# Reshaping a minibinder against elongation factor P

The starting design was a helical minibinder of 65 residues that laid two helices across a patch of strands and loops on elongation factor P, a bacterial translation factor. All structures and binding outcomes described here were computed by a model, not measured.

Target sequence: MISAGDFRKGVTFVMDGHPYVVIDFQHVKPGKGAAFVRTKYKNLKTGSTREEAFNPSDKFPRAHIETKEMQYLYNDSDLYYFMDNETYEQVPLTLVEVEDAIKYLKENDSAIIKFYEGRPFQVEPPIFVELKVIETEPGVKGDTATNVTKAATVETGAIVYVPVFVNEGNIIKVDTRTGEYMSRV

Starting binder: RSKKERKKLKEKKFNNLVFALRKARKKKKKGMSDKKFKKILKRLKRDFGLSKEDFDRAMKIAFSQ

Here is the predicted structure of the unmutated complex.
């Protein structure tokens, strides 16, 4: 059992027979009236999201989640194939199940896959990844470039906004939680 | 799917298989049983969808180092 007062990003729970994951939350204490937790949550089976205010004392069963470390192999049409690092079993995932994570995964990279009742529902890439810039505009060094960035396409196909001094061929460190450039490697 | 695209996919599967075989060999050197290692090899051979010749070639490459 978990109370809504203890919700954090990534917490899973069951409500009305359906499994959910907390995507975002905000504790609200009005000047008058009871405190509540404004919660954005996602249905693990359908992928749909909702927002609702909960009483902090509201309690829910936890959704039992299995996690597996898996290696990204390749994509073939609509399916993304991952292989379990311990058993070597292959599991196909859909675009919905991989969503944004695939932007940060090179073939053969490891990721953590979350399952509910034997079905994958989320892929977690490493928090930081090092990706090679394959295309970007030539940089013009400017003394006033503190808030000037440019688009860079990385080897996984994602677009990352980088400082103007970053060039094609550079390897950059990216925070996969935000999609933001961290440093040149 | 064009011939070029099928060839690229086959090359990706081959390279992924070599990588997986190298990982399995590392675990074997760290103490994995012979029985478990053979089971992993059977699974890799079955699931990558490559010919027996390509699997044998991948093993030669992966285990040459």
């Amino acid at each position: 059992m978990i109370s809504a007062g203890d919700f954090r990003k990534g917490v899973t729970f069951v409500m009305d027979g359906h499994p959910y994951v907390v995507i975002d939350f905000q504790h609200v204490k009005p000047g008058k009236g009871a405190a509540f937790v404004r919660t954005k949550y996602k249905n693990l089976k359908t992928g749909s999201t909702r927002e609702e205010a909960f009483n902090p004392s509201d309690k829910f069963p936890r959704a039992h989640i299995e996690t597996k470390e898996m290696q990204y192999l390749y994509n073939d049409s609509d399916l993304y194939y991952f292989m379990d690092n311990e058993t070597y079993e292959q599991v196909p995932l859909t675009l919905v199940e991989v969503e944004d994570a695939i932007k940060y995964l090179k073939e053969n990279d490891s990721a953590i896959i979350k399952f509910y009742e034997g079905r994958p529902f989320q892929v977690e890439p490493p928090i930081f990844v090092e990706l090679k810039v394959i295309e970007t505009e030539p940089g013009v060094k400017g003394d006033t470039a503190t808030n000037v960035t440019k688009a860079a396409t990385v080897e996984t196909g994602a677009i990352v906004y980088v400082p103007v001094f970053v060039n094609e061929g550079n390897i950059i460190k990216v925070d996969t939680r935000t999609g933001e450039y961290m440093s040149r490697v | 799917r064009s011939k070029k695209e099928r060839k690229k996919l086959k090359e990706k599967k081959f390279n992924n298989l070599v990588f997986a075989l190298r990982k399995a060999r590392k675990k074997k050197k760290k103490g994995m049983s012979d029985k478990k290692f053979k089971k992993i090899l059977k699974r890799l051979k079955r699931d990558f969808g490559l010919s027996k010749e390509d699997f044998d070639r991948a093993m030669k490459i992966a285990f040459s180092q």

Residues named here with numbers up to 65 are the binder's, and those with higher numbers are the target's.

Along the binder's first helix, Leu9 and Lys13 rested on the target's Tyr74, Lys12 formed a salt bridge with Glu107, and Asn16 hydrogen-bonded to Asn108 and the Leu73 backbone. Phe19 lay against Gln71 and Asn108, while Lys23 and Lys27 reached Asn85. The target's Tyr88 sat among Ala24 and the second helix's Ile40, Arg43 and Leu44. Nearby, Phe48 covered Leu73 and Met83.

## Design 1: K12R/A24L

These two swaps in the first helix ranked better than the start. Arg12 kept the salt bridge to the target's Glu107 and added a hydrogen bond to Asn75, as arginine's broad, forked tip allows. Leu24 put a larger hydrophobic group against Tyr88, though the backbone hydrogen bond there was lost, as was some packing elsewhere. Either swap could explain the gain, and both were carried into the running best.

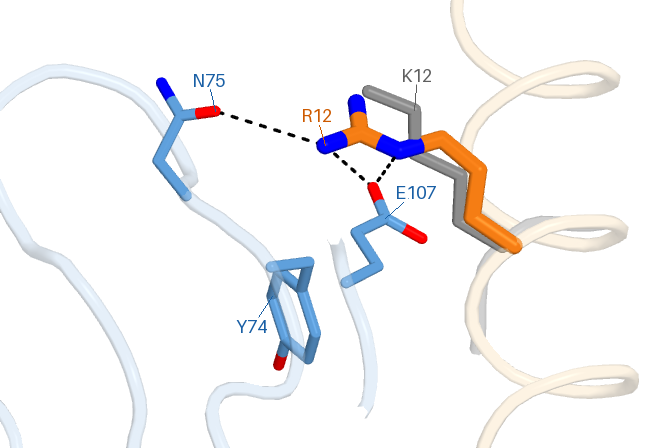
K12R beside the target's Tyr74, Asn75 and Glu107, with the old side chain in gray, the new one in orange and target residues in blue. Dashes in these pictures mark polar contacts in a single prediction; only those that persist from model to model count as bonds in the text.

## Design 2: K30A

K30A left the ranking about where it was. Neither lysine nor alanine made lasting contact with the target from this spot on the first helix, and the swap was not kept.

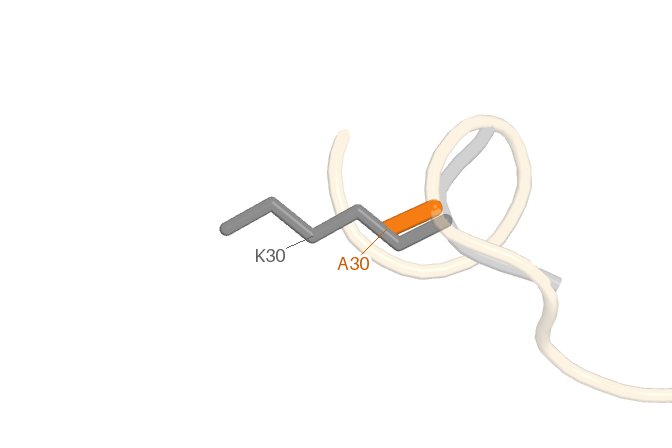
K30A, with no target residue near enough to draw.

## Design 3: R12Q/D47F

With R12Q/D47F, the design was less likely to bind, by the model. No reliable placement on the target emerged, so the new contacts are unknown. Neutral glutamine cannot reproduce Arg12's salt bridge to Glu107, and phenylalanine added bulk where Asp47 had only grazed Tyr88 and Gln90. Either might have hurt.

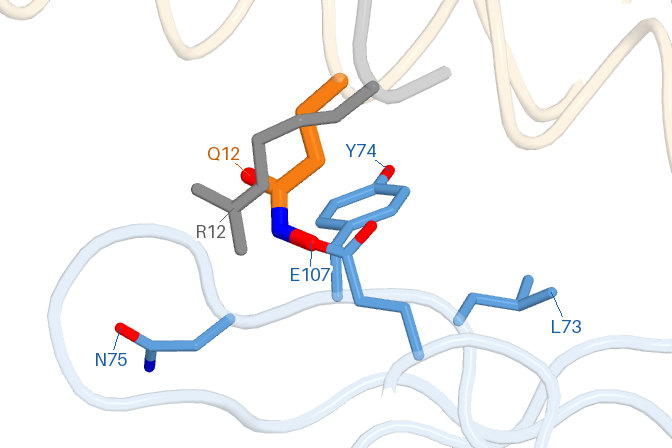
R12Q near the target's Leu73, Tyr74, Asn75 and Glu107.

## Design 4: L24F/K27F

The L24F/K27F pair ranked worse than the running best, and the model could not settle on how it sat. Leu24 had leaned on Tyr88, and Lys27 had given the Asn85 backbone a hydrogen bond that a phenylalanine side chain cannot supply. Two rings a helical turn apart may also have crowded that target loop.

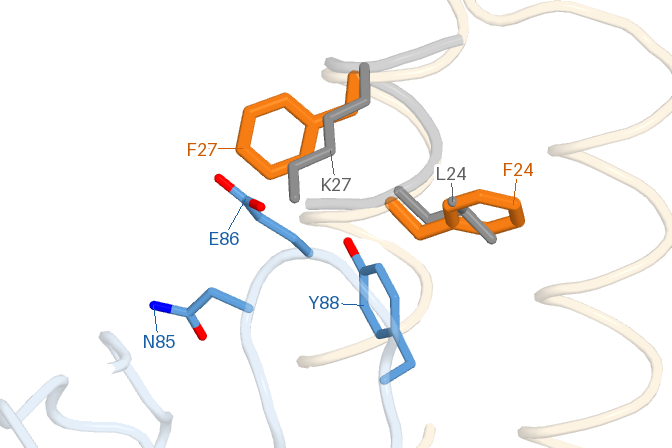
L24F and K27F alongside the target's Asn85, Glu86 and Tyr88.

## Design 5: R1I

Swapping the first residue to isoleucine gave weaker predicted binding. Arg1, in the binder's opening loop, had formed a salt bridge with Asp76, whereas Ile1 found no stable partner. That charge pair appears to matter even at the end of the chain.

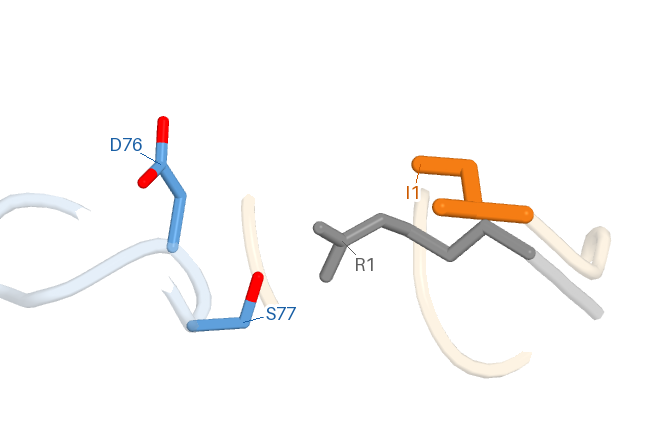
R1I with the target's Asp76 and Ser77.

## Design 6: R43E

R43E, in the second helix, was predicted to bind worse. Arg43 had hydrogen-bonded to the Thr87 backbone, lain against Tyr88 and Glu89, and paired with Glu89's charge. The variant could not be placed with confidence, but repulsion between Glu43 and the target's Glu89 is a plausible cause.

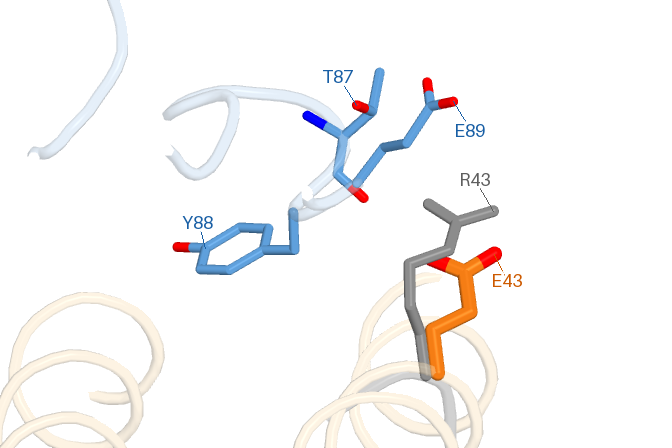
R43E next to the target's Thr87, Tyr88 and Glu89.

## Design 7: K27Y/R43P

Together, K27Y and R43P ranked worse. Tyr27 gave up the bond to Asn85 and merely brushed Tyr88. Pro43 still touched Tyr88 and Glu89 but lacked arginine's hydrogen bond and salt bridge, and proline can also distort a helix. Leu24 lost its packing on Tyr88, and new contacts from Ala20 and Asp47 apparently did not compensate.

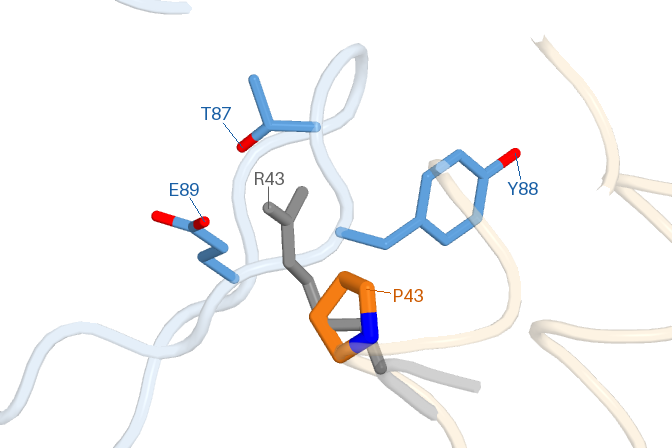
R43P and the target's Thr87, Tyr88 and Glu89.

## Design 8: K38E

Predicted binding was essentially unchanged by K38E, which was not carried forward. This second-helix position made no steady contact with either charge. Elsewhere, Asp47 gained packing on Gln90 while Arg12 lost its bond to Asn75.

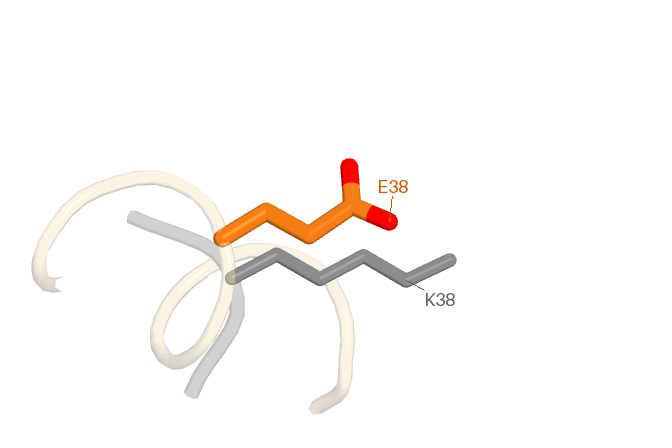
K38E, too far from the target for any of its residues to appear.

## Design 9: R12M/D47L

The R12M/D47L design ranked far worse, and its position on the target was uncertain. Methionine is long but uncharged, so it cannot replace Arg12's salt bridge to Glu107. As in design 3, however, Asp47 became hydrophobic at the same time, so the two effects cannot be separated.

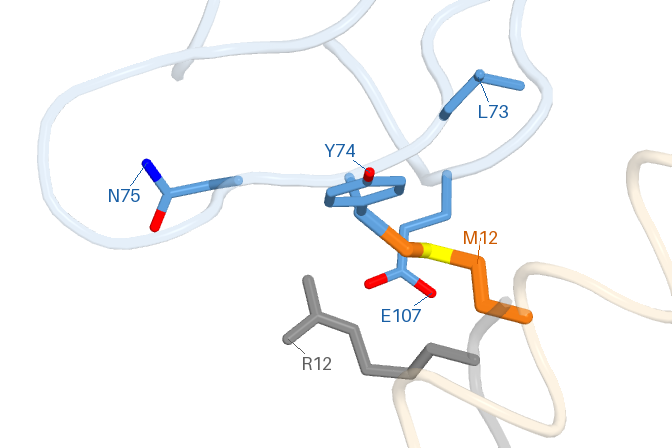
R12M among the target's Leu73, Tyr74, Asn75 and Glu107.

## Design 10: N16S

N16S was predicted to bind far more tightly and joined the running best. In the middle of the first helix, Ser16 kept both the packing on Leu73 and the hydrogen bond to its backbone, but dropped the bond to Asn108.

Around it, Ala20 met Met83, Lys23 bonded to Gln71, and the Leu24 backbone bonded to Tyr88, although Arg43 and Phe48 each lost some packing. The shorter side chain may have let the helix settle more snugly on the target's strand.

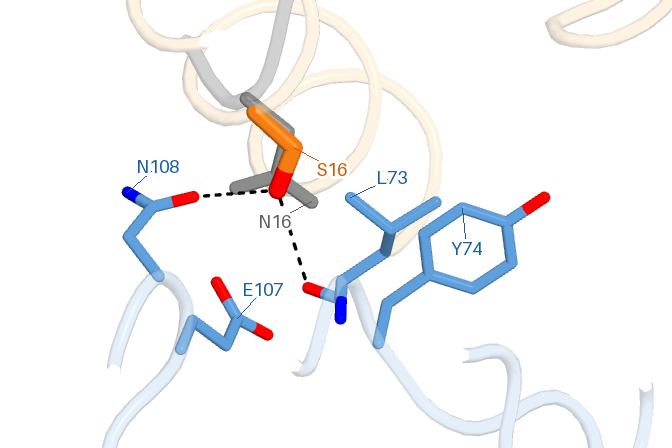
N16S with the target's Leu73, Tyr74, Glu107 and Asn108.

## Design 11: L44I

L44I ranked about level with the new running best and was not kept. Isoleucine rested on Tyr88 as leucine had, suggesting that either shape fits at this size. Lys23 and Lys27 also gained packing on that ring, with no clear benefit.

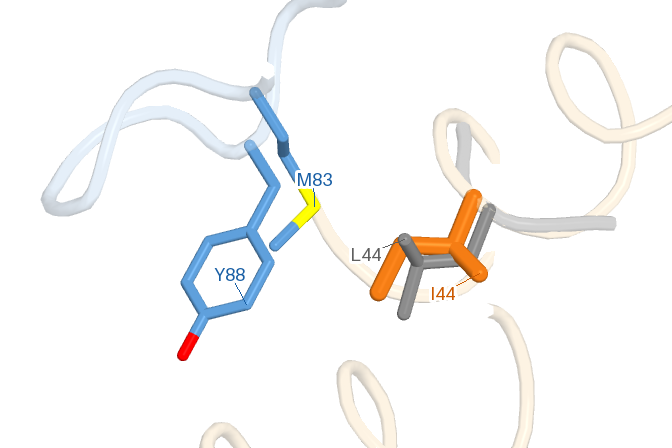
L44I beside the target's Met83 and Tyr88.

## Design 12: S16F/L24A

By the model, S16F/L24A was far less likely to bind. Phe16 touched Leu73, Tyr74, Glu107 and Asn108 but lost the hydrogen bond to the Leu73 backbone. Arg12 and Phe19 lost packing, and Arg43 lost its salt bridge. Ala24 kept the same kinds of contact with Tyr88 as leucine, so suspicion falls on the bulky ring at 16, though it was not tested alone.

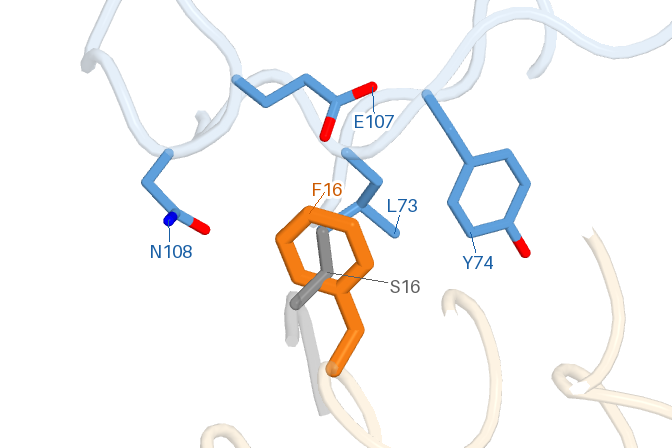
S16F near the target's Leu73, Tyr74, Glu107 and Asn108.

## Design 13: K27D

The charge reversal K27D ranked better and was added to the running best. Where Lys27 had bonded to the Asn85 backbone, Asp27 hydrogen-bonded to Tyr88, whose hydroxyl is a natural partner for a carboxylate. The binder's Lys23 let go of Gln71 and took over the Asn85 backbone, while its own backbone bonded to Tyr88. This rearrangement probably gave a better hold on the target loop.

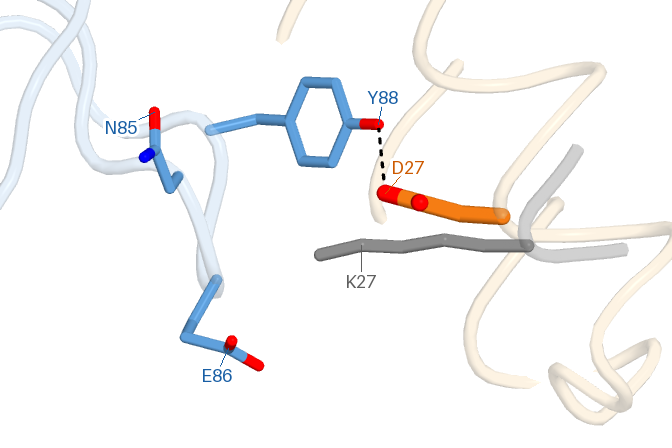
K27D alongside the target's Asn85, Glu86 and Tyr88.

## Design 14: L44Y

Predicted binding was far weaker with L44Y. Tyr44 reached Met83 as well as Tyr88, but Lys23 lost its hydrogen bonds to Tyr88 and Phe19 slipped off Gln71. Since isoleucine was tolerated here, the larger, more polar tyrosine likely disturbed the fit around the target's ring.

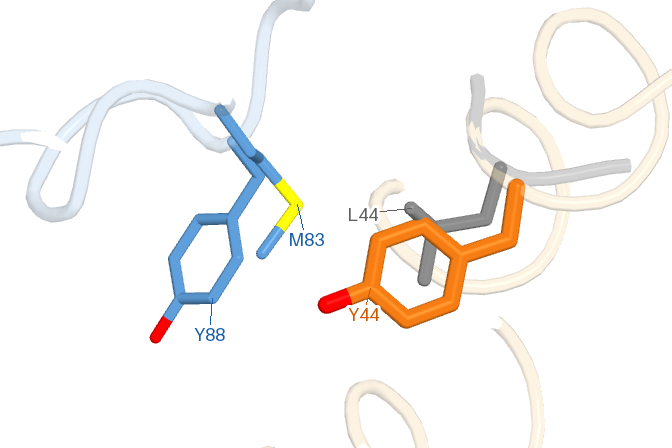
L44Y with the target's Met83 and Tyr88.

## Design 15: L24M/F48S

L24M/F48S ranked worse than the running best. Met24 preserved leucine's contacts with Tyr88. Ser48, however, made no lasting contact where Phe48 had covered Leu73 and Tyr74, and the Arg43 salt bridge also disappeared. Uncovering that hydrophobic patch is the likelier cause, although methionine may have contributed.

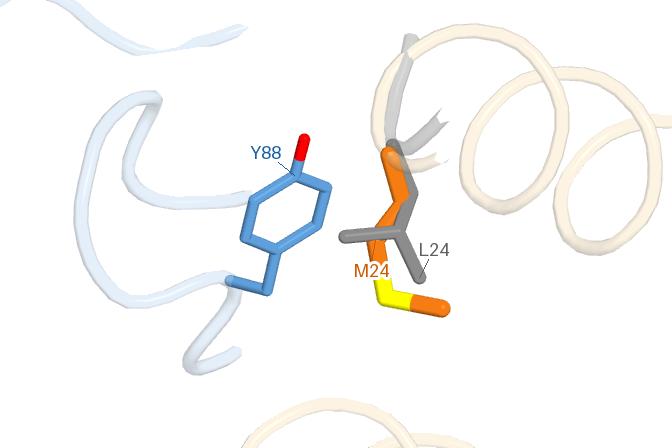
L24M next to the target's Tyr88.

## Design 16: D47G

D47G made little difference to the ranking, so aspartate stayed. Asp47 had only skimmed Gln90, and glycine was just as marginal against Tyr74 and Gln90. The side chain seems to contribute little here.

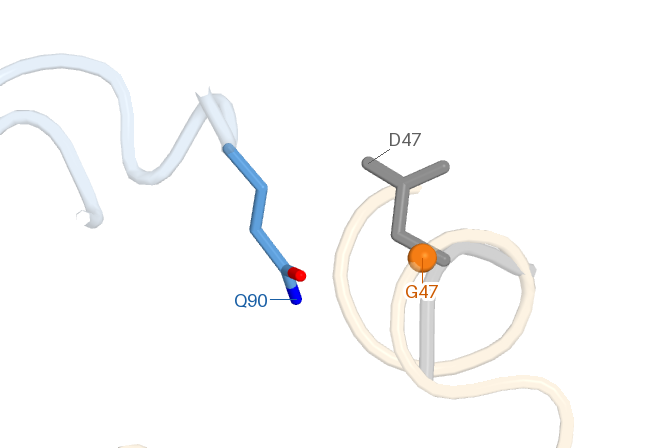
D47G near the target's Gln90.

## Design 17: R57E

With R57E, the design was predicted to bind about as well as before. Neither residue engaged the target from this site on the third helix, and the running best stood.

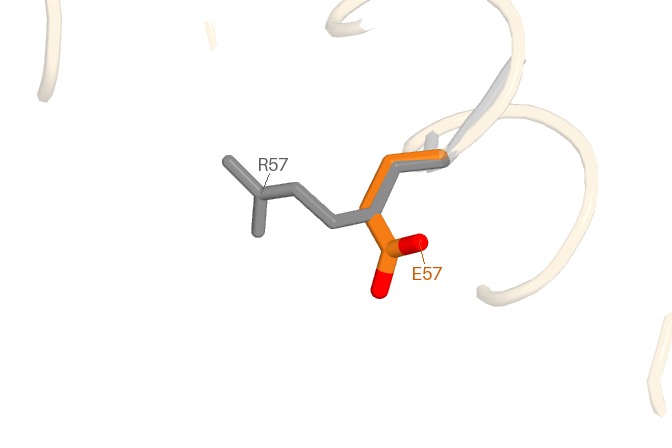
R57E, with no target residue within drawing range.

## Design 18: F19I

F19I ranked much the same and was not adopted. Ile19 stayed against Asn108 but no longer reached Gln71, while Asp47 picked up packing on Gln90. An aromatic ring does not appear essential at this position.

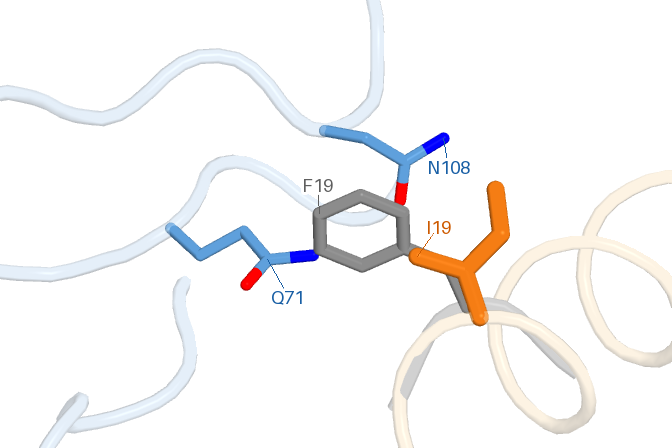
F19I beside the target's Gln71 and Asn108.

## The final design

The overall best was design 13, carrying K12R/N16S/A24L/K27D. It ranked far better than the start, and its interface was predicted with confidence.

Final binder: RSKKERKKLKERKFNSLVFALRKLRKDKKKGMSDKKFKKILKRLKRDFGLSKEDFDRAMKIAFSQ

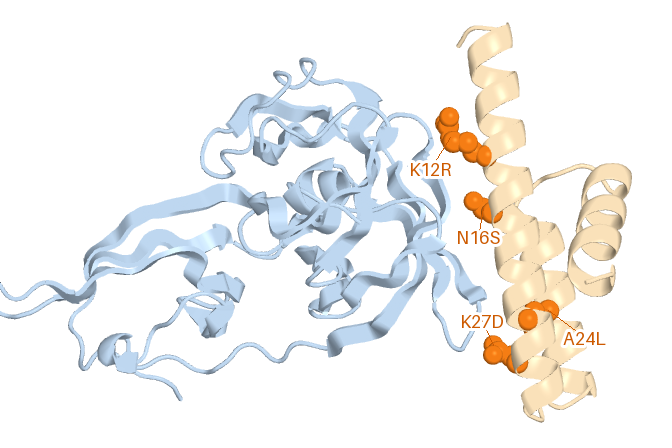
The whole final complex, with the target in pale blue, the binder in pale orange and side chains that differ from the start as orange spheres.

## What this target wants from a binder

Along the target's strands, the predictions favor a small polar residue at binder position 16 that can bond to the Leu73 backbone; serine there gave the largest gain. They also appear to favor hydrophobic cover for Leu73 and Tyr74, as Phe48 provided. Position 19 accepted either phenylalanine or isoleucine.

Around the target's Tyr88, they favor leucine or isoleucine at 44 and aspartate as a hydrogen-bond partner at 27, with Lys23 holding Asn85. Leucine at 24 fits this picture, though its effect was never isolated.

The target's acidic residues are best matched, in the model, by arginines: Arg1 for Asp76, Arg43 for Glu89 and, judging only from paired swaps, Arg12 for Glu107.

The predictions argue against removing those charges, shrinking Phe48, or placing large rings at 44 and probably at 16 and around 24 and 27. Swaps at 30, 38 and 57, away from the interface, changed little.